# Nanobody replacements against a Leuconostoc YopX family protein

The target, a YopX family protein from Leuconostoc (possibly one domain of it): MREIKFRAWNSSISVLANVIEIRFNQNSILTDDSKFLWDLNKAVLEQYTGIDDRVGNAVCENDIVEIEYTAGHHEKWDMDTLARIEDYDDVDTIVRGVVHIWPSTGVIINHISSENPEQFVGDYRVPQYLHINRDCIVIGNIHENVDLLVDGTDRISPDDIGNDIHEFLHGGDK

The starting nanobody, numbered sequentially along its chain: QVQLQESGGGLVQAGGSLRLSCAASGNTKSLLWMGWYRQAPGKEREFVAAISWSGRTEYADSVKGRFTISRDNAKNTVYLQMNSLKPEDTAVYYCASLFRGYWGQGTQVTVSS

The predicted pose of the binder on its target:
């Protein structure tokens, strides 16, 4: 039986805290970081996925995790001679992404980036999403550690990440 | 394919320090997240510390501020600096790949009061 628990982000005070109570009829939340109730409509609730990472940390929605990922076999050809000049076996790399619970898909990460982006060339691309299990490590979250989501020259804001979930669920502009 | 060899364990007085080393050999390109686990007699094996290839670290709460994990990627070696040792740190310490299932044979650390 999966444990049901939440944390909440309050952007007005920049606090992430564990939820003790959700009071639906009062539209409020009691957390472990504050003696005061929060407005439920102004907090971002984040559900525990039911997964603890390899080092014992709970994995919640909007956490940033790292996993080990194996990029597939690839070959490089000299197009003038048609000779194979490189032939690479699978390459292990670390990828990171943002945790979501998708209703029909399960626990996944998206906004995936690699420590070794050069391994993803030609027809190879970093996956748009991956299912995860306990073979991950929480390294931060989108509220306190947005700098972990830099992919080359661009930074990703937490608002953009939230909108990606909306776009995925509603069929986004493709 | 990968062999992990621990060294540096031994007997030390409470409050003392030890430095453990874990040398990796074989196909070491898969050793991206490495770490230390420990097991005291009659207890389950527990996480101690981990480090990624890029140097990101994680620690169990019981060792934060006292233990420091580091690695030298050129030597394929991971280190655990253990300071302010307590008798409850007594255990067999295992070097491991976090996700690939490679384990060392373990090194005994004994902290006497």
């Amino acid at each position: 039986m999966r444990e049901i628990k939440f944390r909440a982000w309050n952007s007005s005070i920049s606090v992430l805290a564990n939820v003790i109570e959700i009071r639906f009829n009062q539209n409020s939340i009691l957390t472990d970081d504050s003696k005061f109730l929060w407005d439920l409509n102004k907090a971002v609730l984040e559900q525990y996925t039911g997964i603890d990472d390899r080092v014992g940390n709970a994995v919640c929605e909007n956490d940033i995790v790292e996993i080990e990922y194996t990029a597939g076999h690839h070959e490089k050809w000299d197009m003038d001679t048609l000779a194979r000049i490189e032939d690479y076996d699978d390459v292990d790399t670390i990828v990171r992404g943002v945790v979501h619970i998708w209703p029909s898909t399960g626990v996944i990460i998206n906004h995936i980036s690699s420590e070794n982006p050069e391994q993803f060339v030609g027809d190879y691309r970093v996956p748009q999403y991956l299912h995860i299990n306990r073979d991950c490590i929480v390294i931060g979250n989108i509220h306190e550690n947005v700098d972990l989501l830099v992919d080359g020259t661009d930074r990703i804001s937490p608002d953009d990440i939230g909108n990606d979930i909306h776009e995925f669920l509603h069929g986004g502009d493709k | 394919q990968v062999q992990l060899q621990e060294s540096g364990g031994g007997l030390v007085q409470a409050g003392g320090s030890l430095r453990l080393s874990c040398a990796a050999s074989g196909n070491t390109k898969s050793l991206l997240w490495m770490g230390w686990y420990r097991q005291a007699p009659g207890k389950e094996r527990e996480f101690v510390a981990a480090i990624s290839w890029s140097g990101r670290t994680e620690y169990a709460d019981s060792v934060k501020g006292r233990f420091t994990i580091s690695r030298d990627n050129a030597k394929n070696t991971v280190y655990l600096q253990m300071n302010s040792l307590k008798p409850e740190d007594t255990a067999v310490y295992y070097c491991a790949s976090l996700f690939r299932g490679y384990w060392g044979q373990g090194t005994q650390v004994t902290v006497s009061s």

All structures and binding effects here were computed rather than measured, and may be mistaken.

## Trial 1: Ser52 to Arg and Arg100 to His

The binder's Ser52, in CDR2, grazed target Ile94, while Arg100, in CDR3, formed salt bridges with target Glu68 and Asp92. With both replaced, predicted affinity sank below that of the starting design, which remained the baseline.

The variant could not be placed reliably. Mostly uncharged histidine would probably forfeit the salt bridges, but the bulky new arginine may also have interfered.

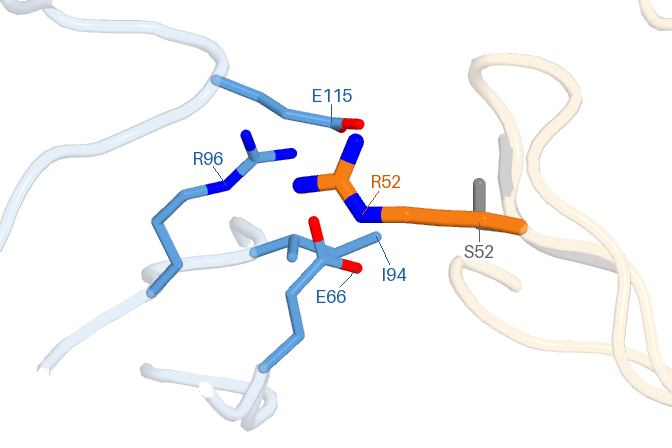
Ser52 to Arg laid onto the earlier pose, with the old side chain gray, the new one orange, and target Glu66, Ile94, Arg96 and Glu115 blue. Only one of the repeated predictions is pictured each time, with dashes for its possible hydrogen bonds; a bond that most other predictions lack is treated as absent in the text.

## Trial 2: Leu32 to Ile and Glu58 to Asn

Leu32, in CDR1, nestled against target Glu68, Asp92, Thr93 and Ile94, and Glu58, in CDR2, met target Ile137. In the modelled complex, these replacements were strongly affinity-reducing and were dropped.

No dependable structure emerged. Isoleucine branches nearer the backbone than leucine and may have fitted poorly, though its effect could not be separated from asparagine's.

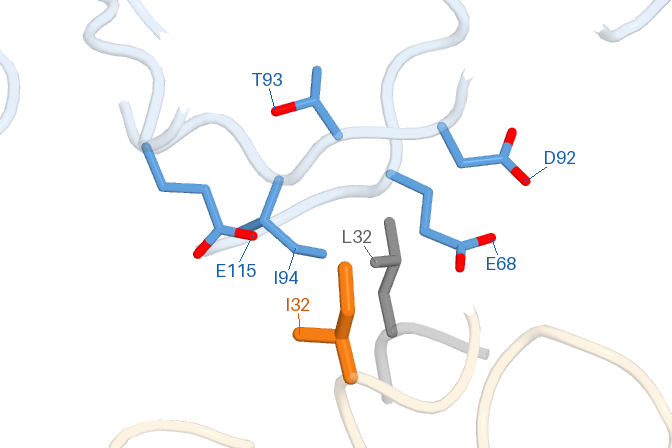
Leu32 to Ile, with target Glu68, Asp92, Thr93 and Ile94.

## Trial 3: Leu32 to Ala and Leu98 to Val

Leu32 covered the patch around target Ile94. Leu98, in CDR3, touched target Ile137 and made a backbone hydrogen bond to target Arg54. Shortening both leucines sharply reduced predicted binding, so the baseline stood.

The binding geometry was uncertain, but either smaller side chain could have left a gap.

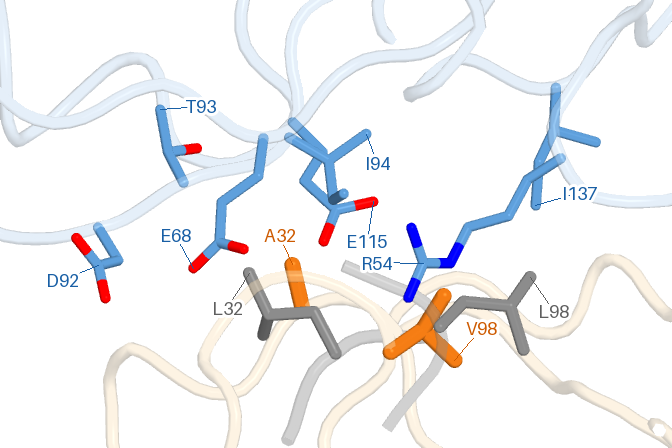
Leu32 to Ala and Leu98 to Val, with target Arg54, Glu68, Ile94 and Ile137.

## Trial 4: Ser54 to Tyr

Ser54, in CDR2, hydrogen-bonded to target Glu115. In silico, the variant's affinity improved, and it became the baseline.

Tyrosine lay against target Ile94, Glu115 and Asn116 and hydrogen-bonded to that asparagine. Its ring probably helped by covering surface beyond serine's reach.

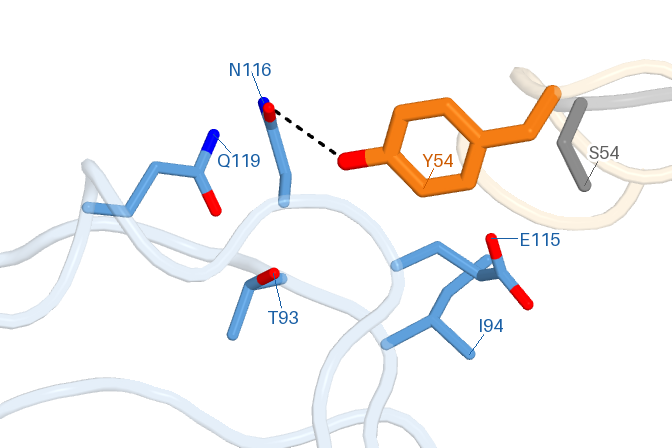
Ser54 to Tyr, with target Ile94, Glu115 and Asn116.

## Trial 5: Leu32 to Ile and Arg100 to Ile

Both original residues met target Glu68 and Asp92, Leu32 through packing and Arg100 through salt bridges. With both replaced, computed binding went down steeply, and neither replacement was kept.

The variant had no trustworthy placement. Isoleucine cannot pair with acidic side chains, a plausible cost at position 100, although Ile32 had also appeared in an earlier setback.

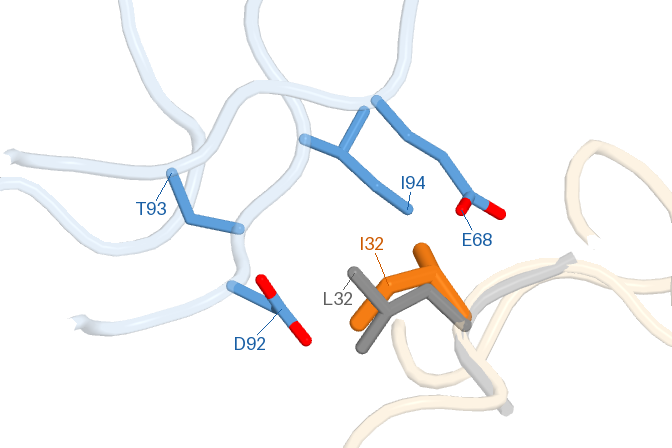
Leu32 to Ile laid onto the earlier pose, with target Glu68, Asp92, Thr93 and Ile94.

## Trial 6: Leu98 to Trp

In this baseline, Leu98 only brushed target Arg54, Val55 and Ile137. The variant's predicted affinity fell far below the baseline's, so leucine stayed.

No reliable complex was obtained. Tryptophan may simply have been too large, since light contact need not mean spare room.

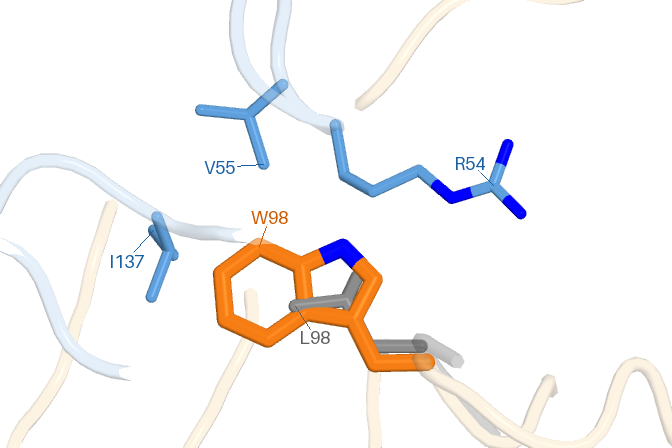
Leu98 to Trp laid onto the earlier pose, with target Arg54, Val55 and Ile137.

## Trial 7: Trp53 to Ile

Trp53, in CDR2, made only glancing contact with target Ile94. The replacement was modelled as strongly affinity-enhancing and joined Tyr54 in the baseline.

Isoleucine touched the same residue just as lightly, so the contacts did not explain the gain. An effect on the loop's shape was one possibility.

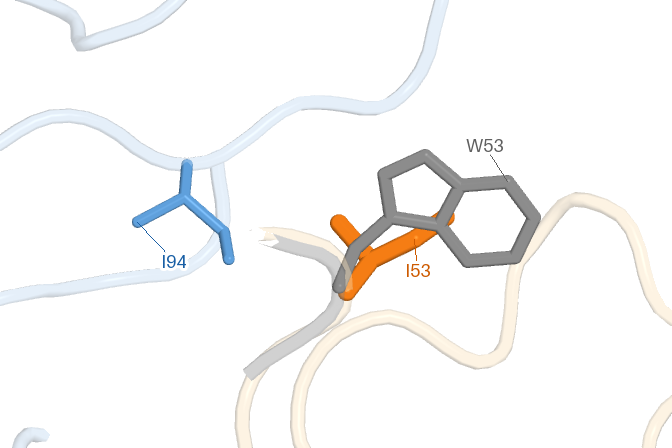
Trp53 to Ile, with target Ile94.

## Trial 8: Leu98 to Tyr

Leu98 now rested against target Val55 and made its backbone hydrogen bond to target Arg54. Tyrosine greatly reduced predicted binding and was discarded.

Its contacts could not be established. Together with the tryptophan result, this suggested that large aromatic rings fitted badly beside this target loop.

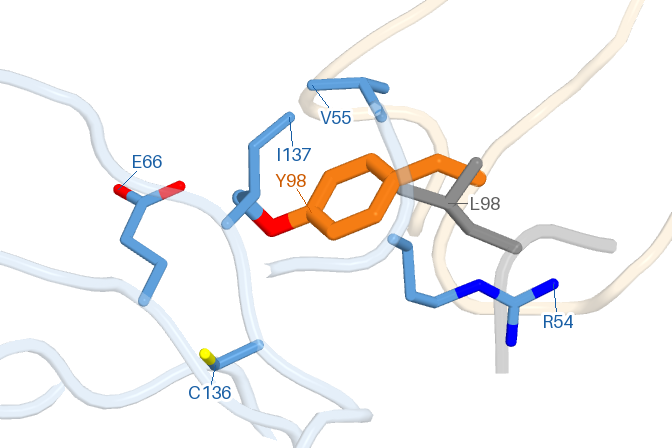
Leu98 to Tyr, with target Arg54, Val55 and Ile137.

## Trial 9: Leu32 to Tyr

Leu32 still sat against target Glu68, Asp92, Thr93 and Ile94. In silico, affinity declined sharply relative to the baseline, which was retained.

Tyrosine kept target Thr93 and Ile94 and hydrogen-bonded to the backbone of target Asp92, but left target Glu68. Binder Arg100 gained packing against that glutamate, while binder Trp33 lost its backbone hydrogen bond to it, and binder Glu58 parted from target Ile137. Accommodating the hydroxyl-bearing ring may have cost more than the new bond repaid.

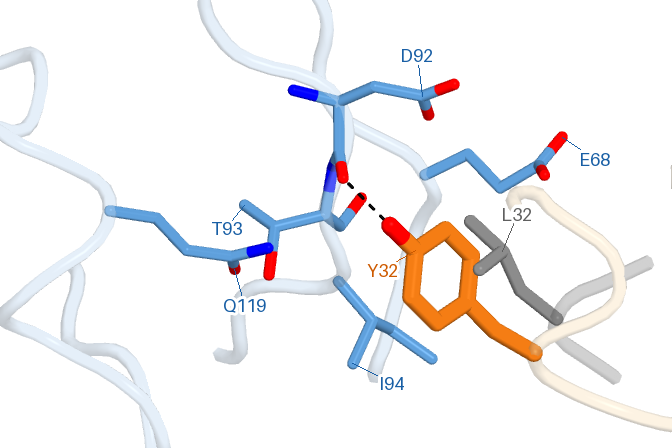
Leu32 to Tyr, with target Glu68, Asp92, Thr93 and Ile94.

## Trial 10: Arg56 to Val and Glu58 to Val

In CDR2, Arg56 touched target Ile139 and lay near the similarly charged target Arg96, while Glu58 touched target Ile137. With both valines in place, predicted binding went up, and the pair entered the baseline.

Both valines contacted target Ile139, and Val58 also met target Ile137. Binder Trp33 gained packing against target Glu66 and Ile139. Nonpolar side chains probably suited these isoleucines, and removing charge repulsion may have helped, but neither replacement was tested alone.

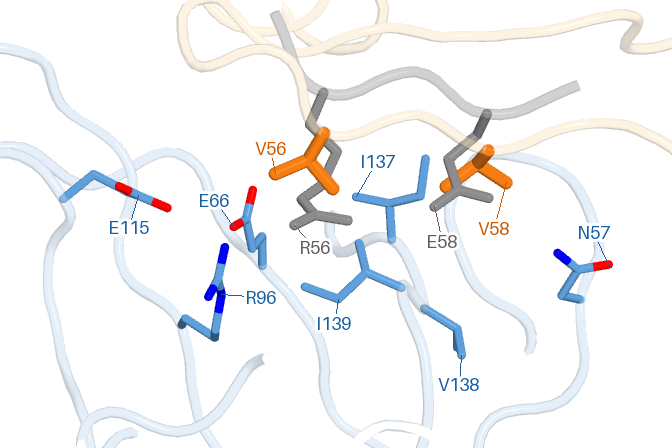
Arg56 to Val and Glu58 to Val, with target Glu66, Arg96, Ile137 and Ile139.

## Trial 11: Leu32 to Phe

Leu32 had kept its place against target Glu68, Asp92, Thr93 and Ile94. Predicted affinity with phenylalanine stayed about level with the baseline, so leucine remained.

The ring reached the same residues, although binder Trp33 lost its backbone hydrogen bond to target Glu68. Tyrosine had also cost that bond, so its much poorer result probably stemmed from its hydroxyl rather than from this loss or the ring itself.

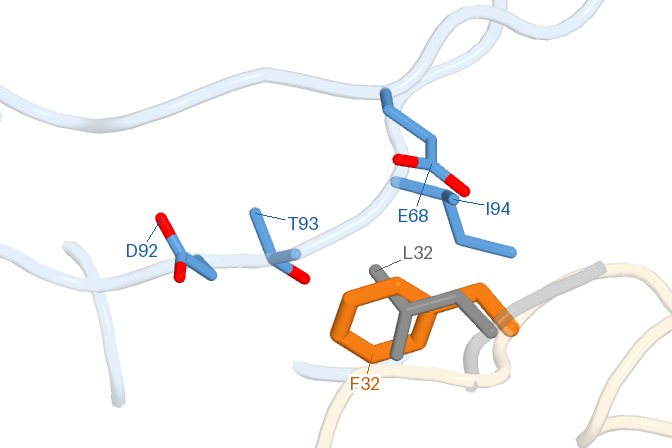
Leu32 to Phe, with target Glu68, Asp92, Thr93 and Ile94.

## Trial 12: Ala50 to Leu

Ala50, in CDR2, scarcely reached target Ile137. In the computed complex, the replacement was affinity-reducing and was set aside.

Leucine pressed against target Val55 and Ile137, and binder Leu98 gained packing with target Arg54. However, binder Trp33 lost its hydrogen bonds to target Glu66 and Glu68 and its contact with target Ile139. The added bulk apparently disturbed a more valuable neighbor.

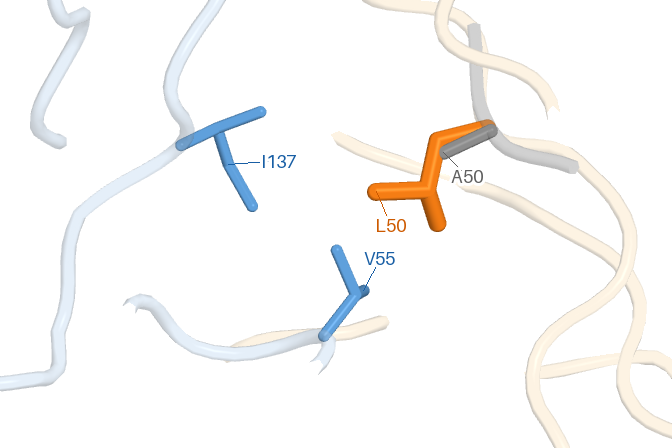
Ala50 to Leu, with target Val55 and Ile137.

## Trial 13: Tyr54 to Val and Phe99 to Gln

Tyr54 covered target Ile94, Glu115 and Asn116. Phe99, in CDR3, sat among target Arg54, Glu68, Asp135, Cys136 and Ile137. Replacing both severely weakened predicted binding, leaving the baseline unchanged.

No convincing arrangement was found. Losing either ring could have removed substantial packing, and their shares remained unknown.

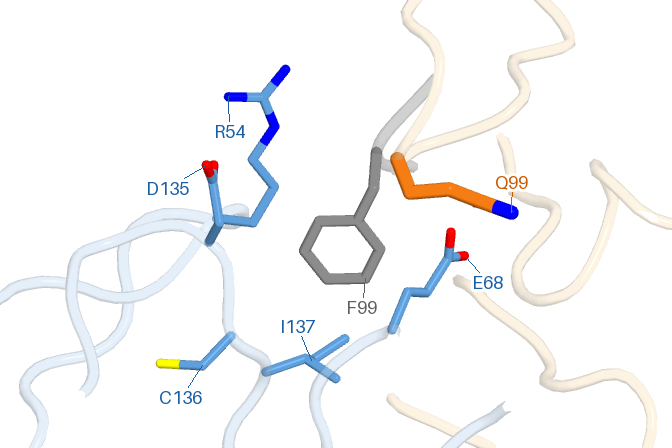
Phe99 to Gln laid onto the earlier pose, with target Arg54, Glu68, Asp135, Cys136 and Ile137.

## Trial 14: Val56 to Leu and Leu98 to Arg

Val56 touched target Ile139, while Leu98 met target Val55 and Ile137 and made a backbone hydrogen bond to target Arg54. In silico, affinity dropped far below the baseline's, and the pair was rejected.

The variant's position was unresolved. A long, positive side chain near target Arg54 could have brought crowding and repulsion, though Leu56 may have contributed.

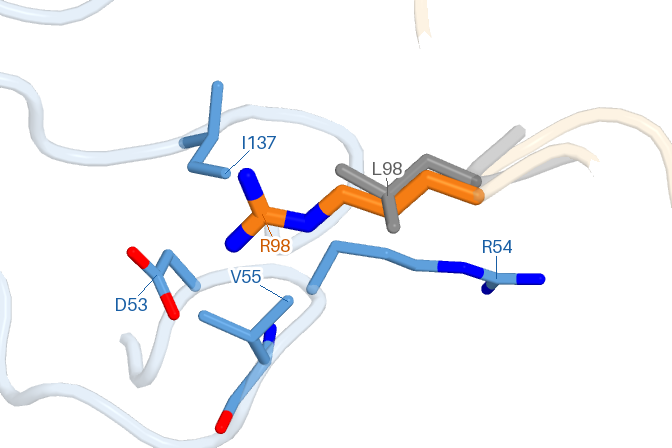
Leu98 to Arg laid onto the earlier pose, with target Asp53, Arg54, Val55 and Ile137.

## Trial 15: Trp33 to Leu

Trp33, in CDR1, lay against target Glu66, Ile94, Ile137 and Ile139, with a hydrogen bond to target Glu66 and a backbone one to target Glu68. With leucine there, expected binding went down heavily, so tryptophan stayed.

Leucine reached only target Ile137, and binder Leu98 lost its packing against target Val55 and Ile137. The smaller side chain likely could replace neither tryptophan's broad surface nor its hydrogen-bonding ring nitrogen.

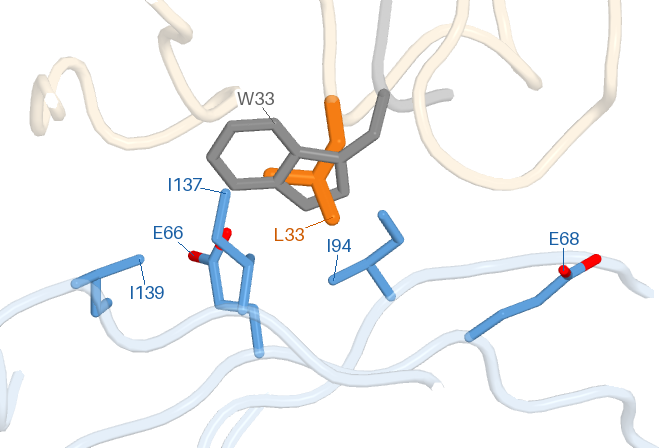
Trp33 to Leu, with target Glu66, Glu68, Ile94, Ile137 and Ile139.

## The design with Ile53, Tyr54, Val56 and Val58

The best design carried Trp53 to Ile, Ser54 to Tyr, Arg56 to Val and Glu58 to Val. Its interface was modelled confidently, and its predicted binding was far better than the starting nanobody's.

Its sequence: QVQLQESGGGLVQAGGSLRLSCAASGNTKSLLWMGWYRQAPGKEREFVAAISIYGVTVYADSVKGRFTISRDNAKNTVYLQMNSLKPEDTAVYYCASLFRGYWGQGTQVTVSS

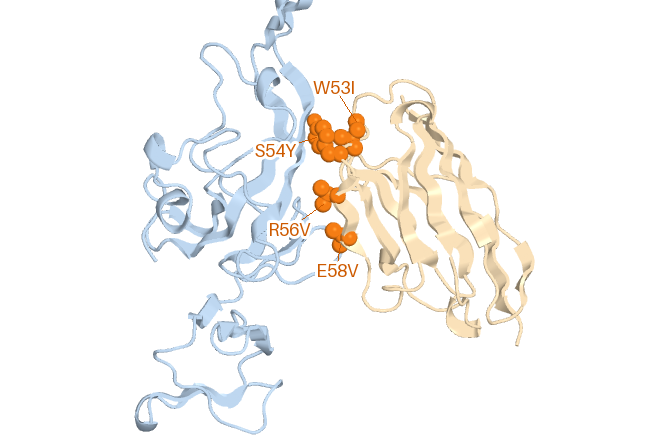
The final complex, with the target pale blue, the binder pale orange and the side chains that differ from the start as orange spheres.

## What this target wants from a binder

The predictions favored a largely nonpolar binder surface over target Ile94, Ile137 and Ile139, with polar partners for the nearby acids. Binder Trp33 served both purposes. Binder position 32 accepted leucine or phenylalanine, while position 98 fared best with leucine. Binder Phe99 and Arg100, the latter finally salt-bridged to target Asp92, looked worth keeping, although neither was replaced alone.

In CDR2, the predictions favored small alanine at 50, isoleucine over tryptophan at 53, tyrosine at 54, and valines together in place of the charged residues at 56 and 58. They argued against tyrosine at binder position 32, large aromatics at 98, shrinking Trp33 to leucine, and adding bulk that gained contacts at that tryptophan's expense.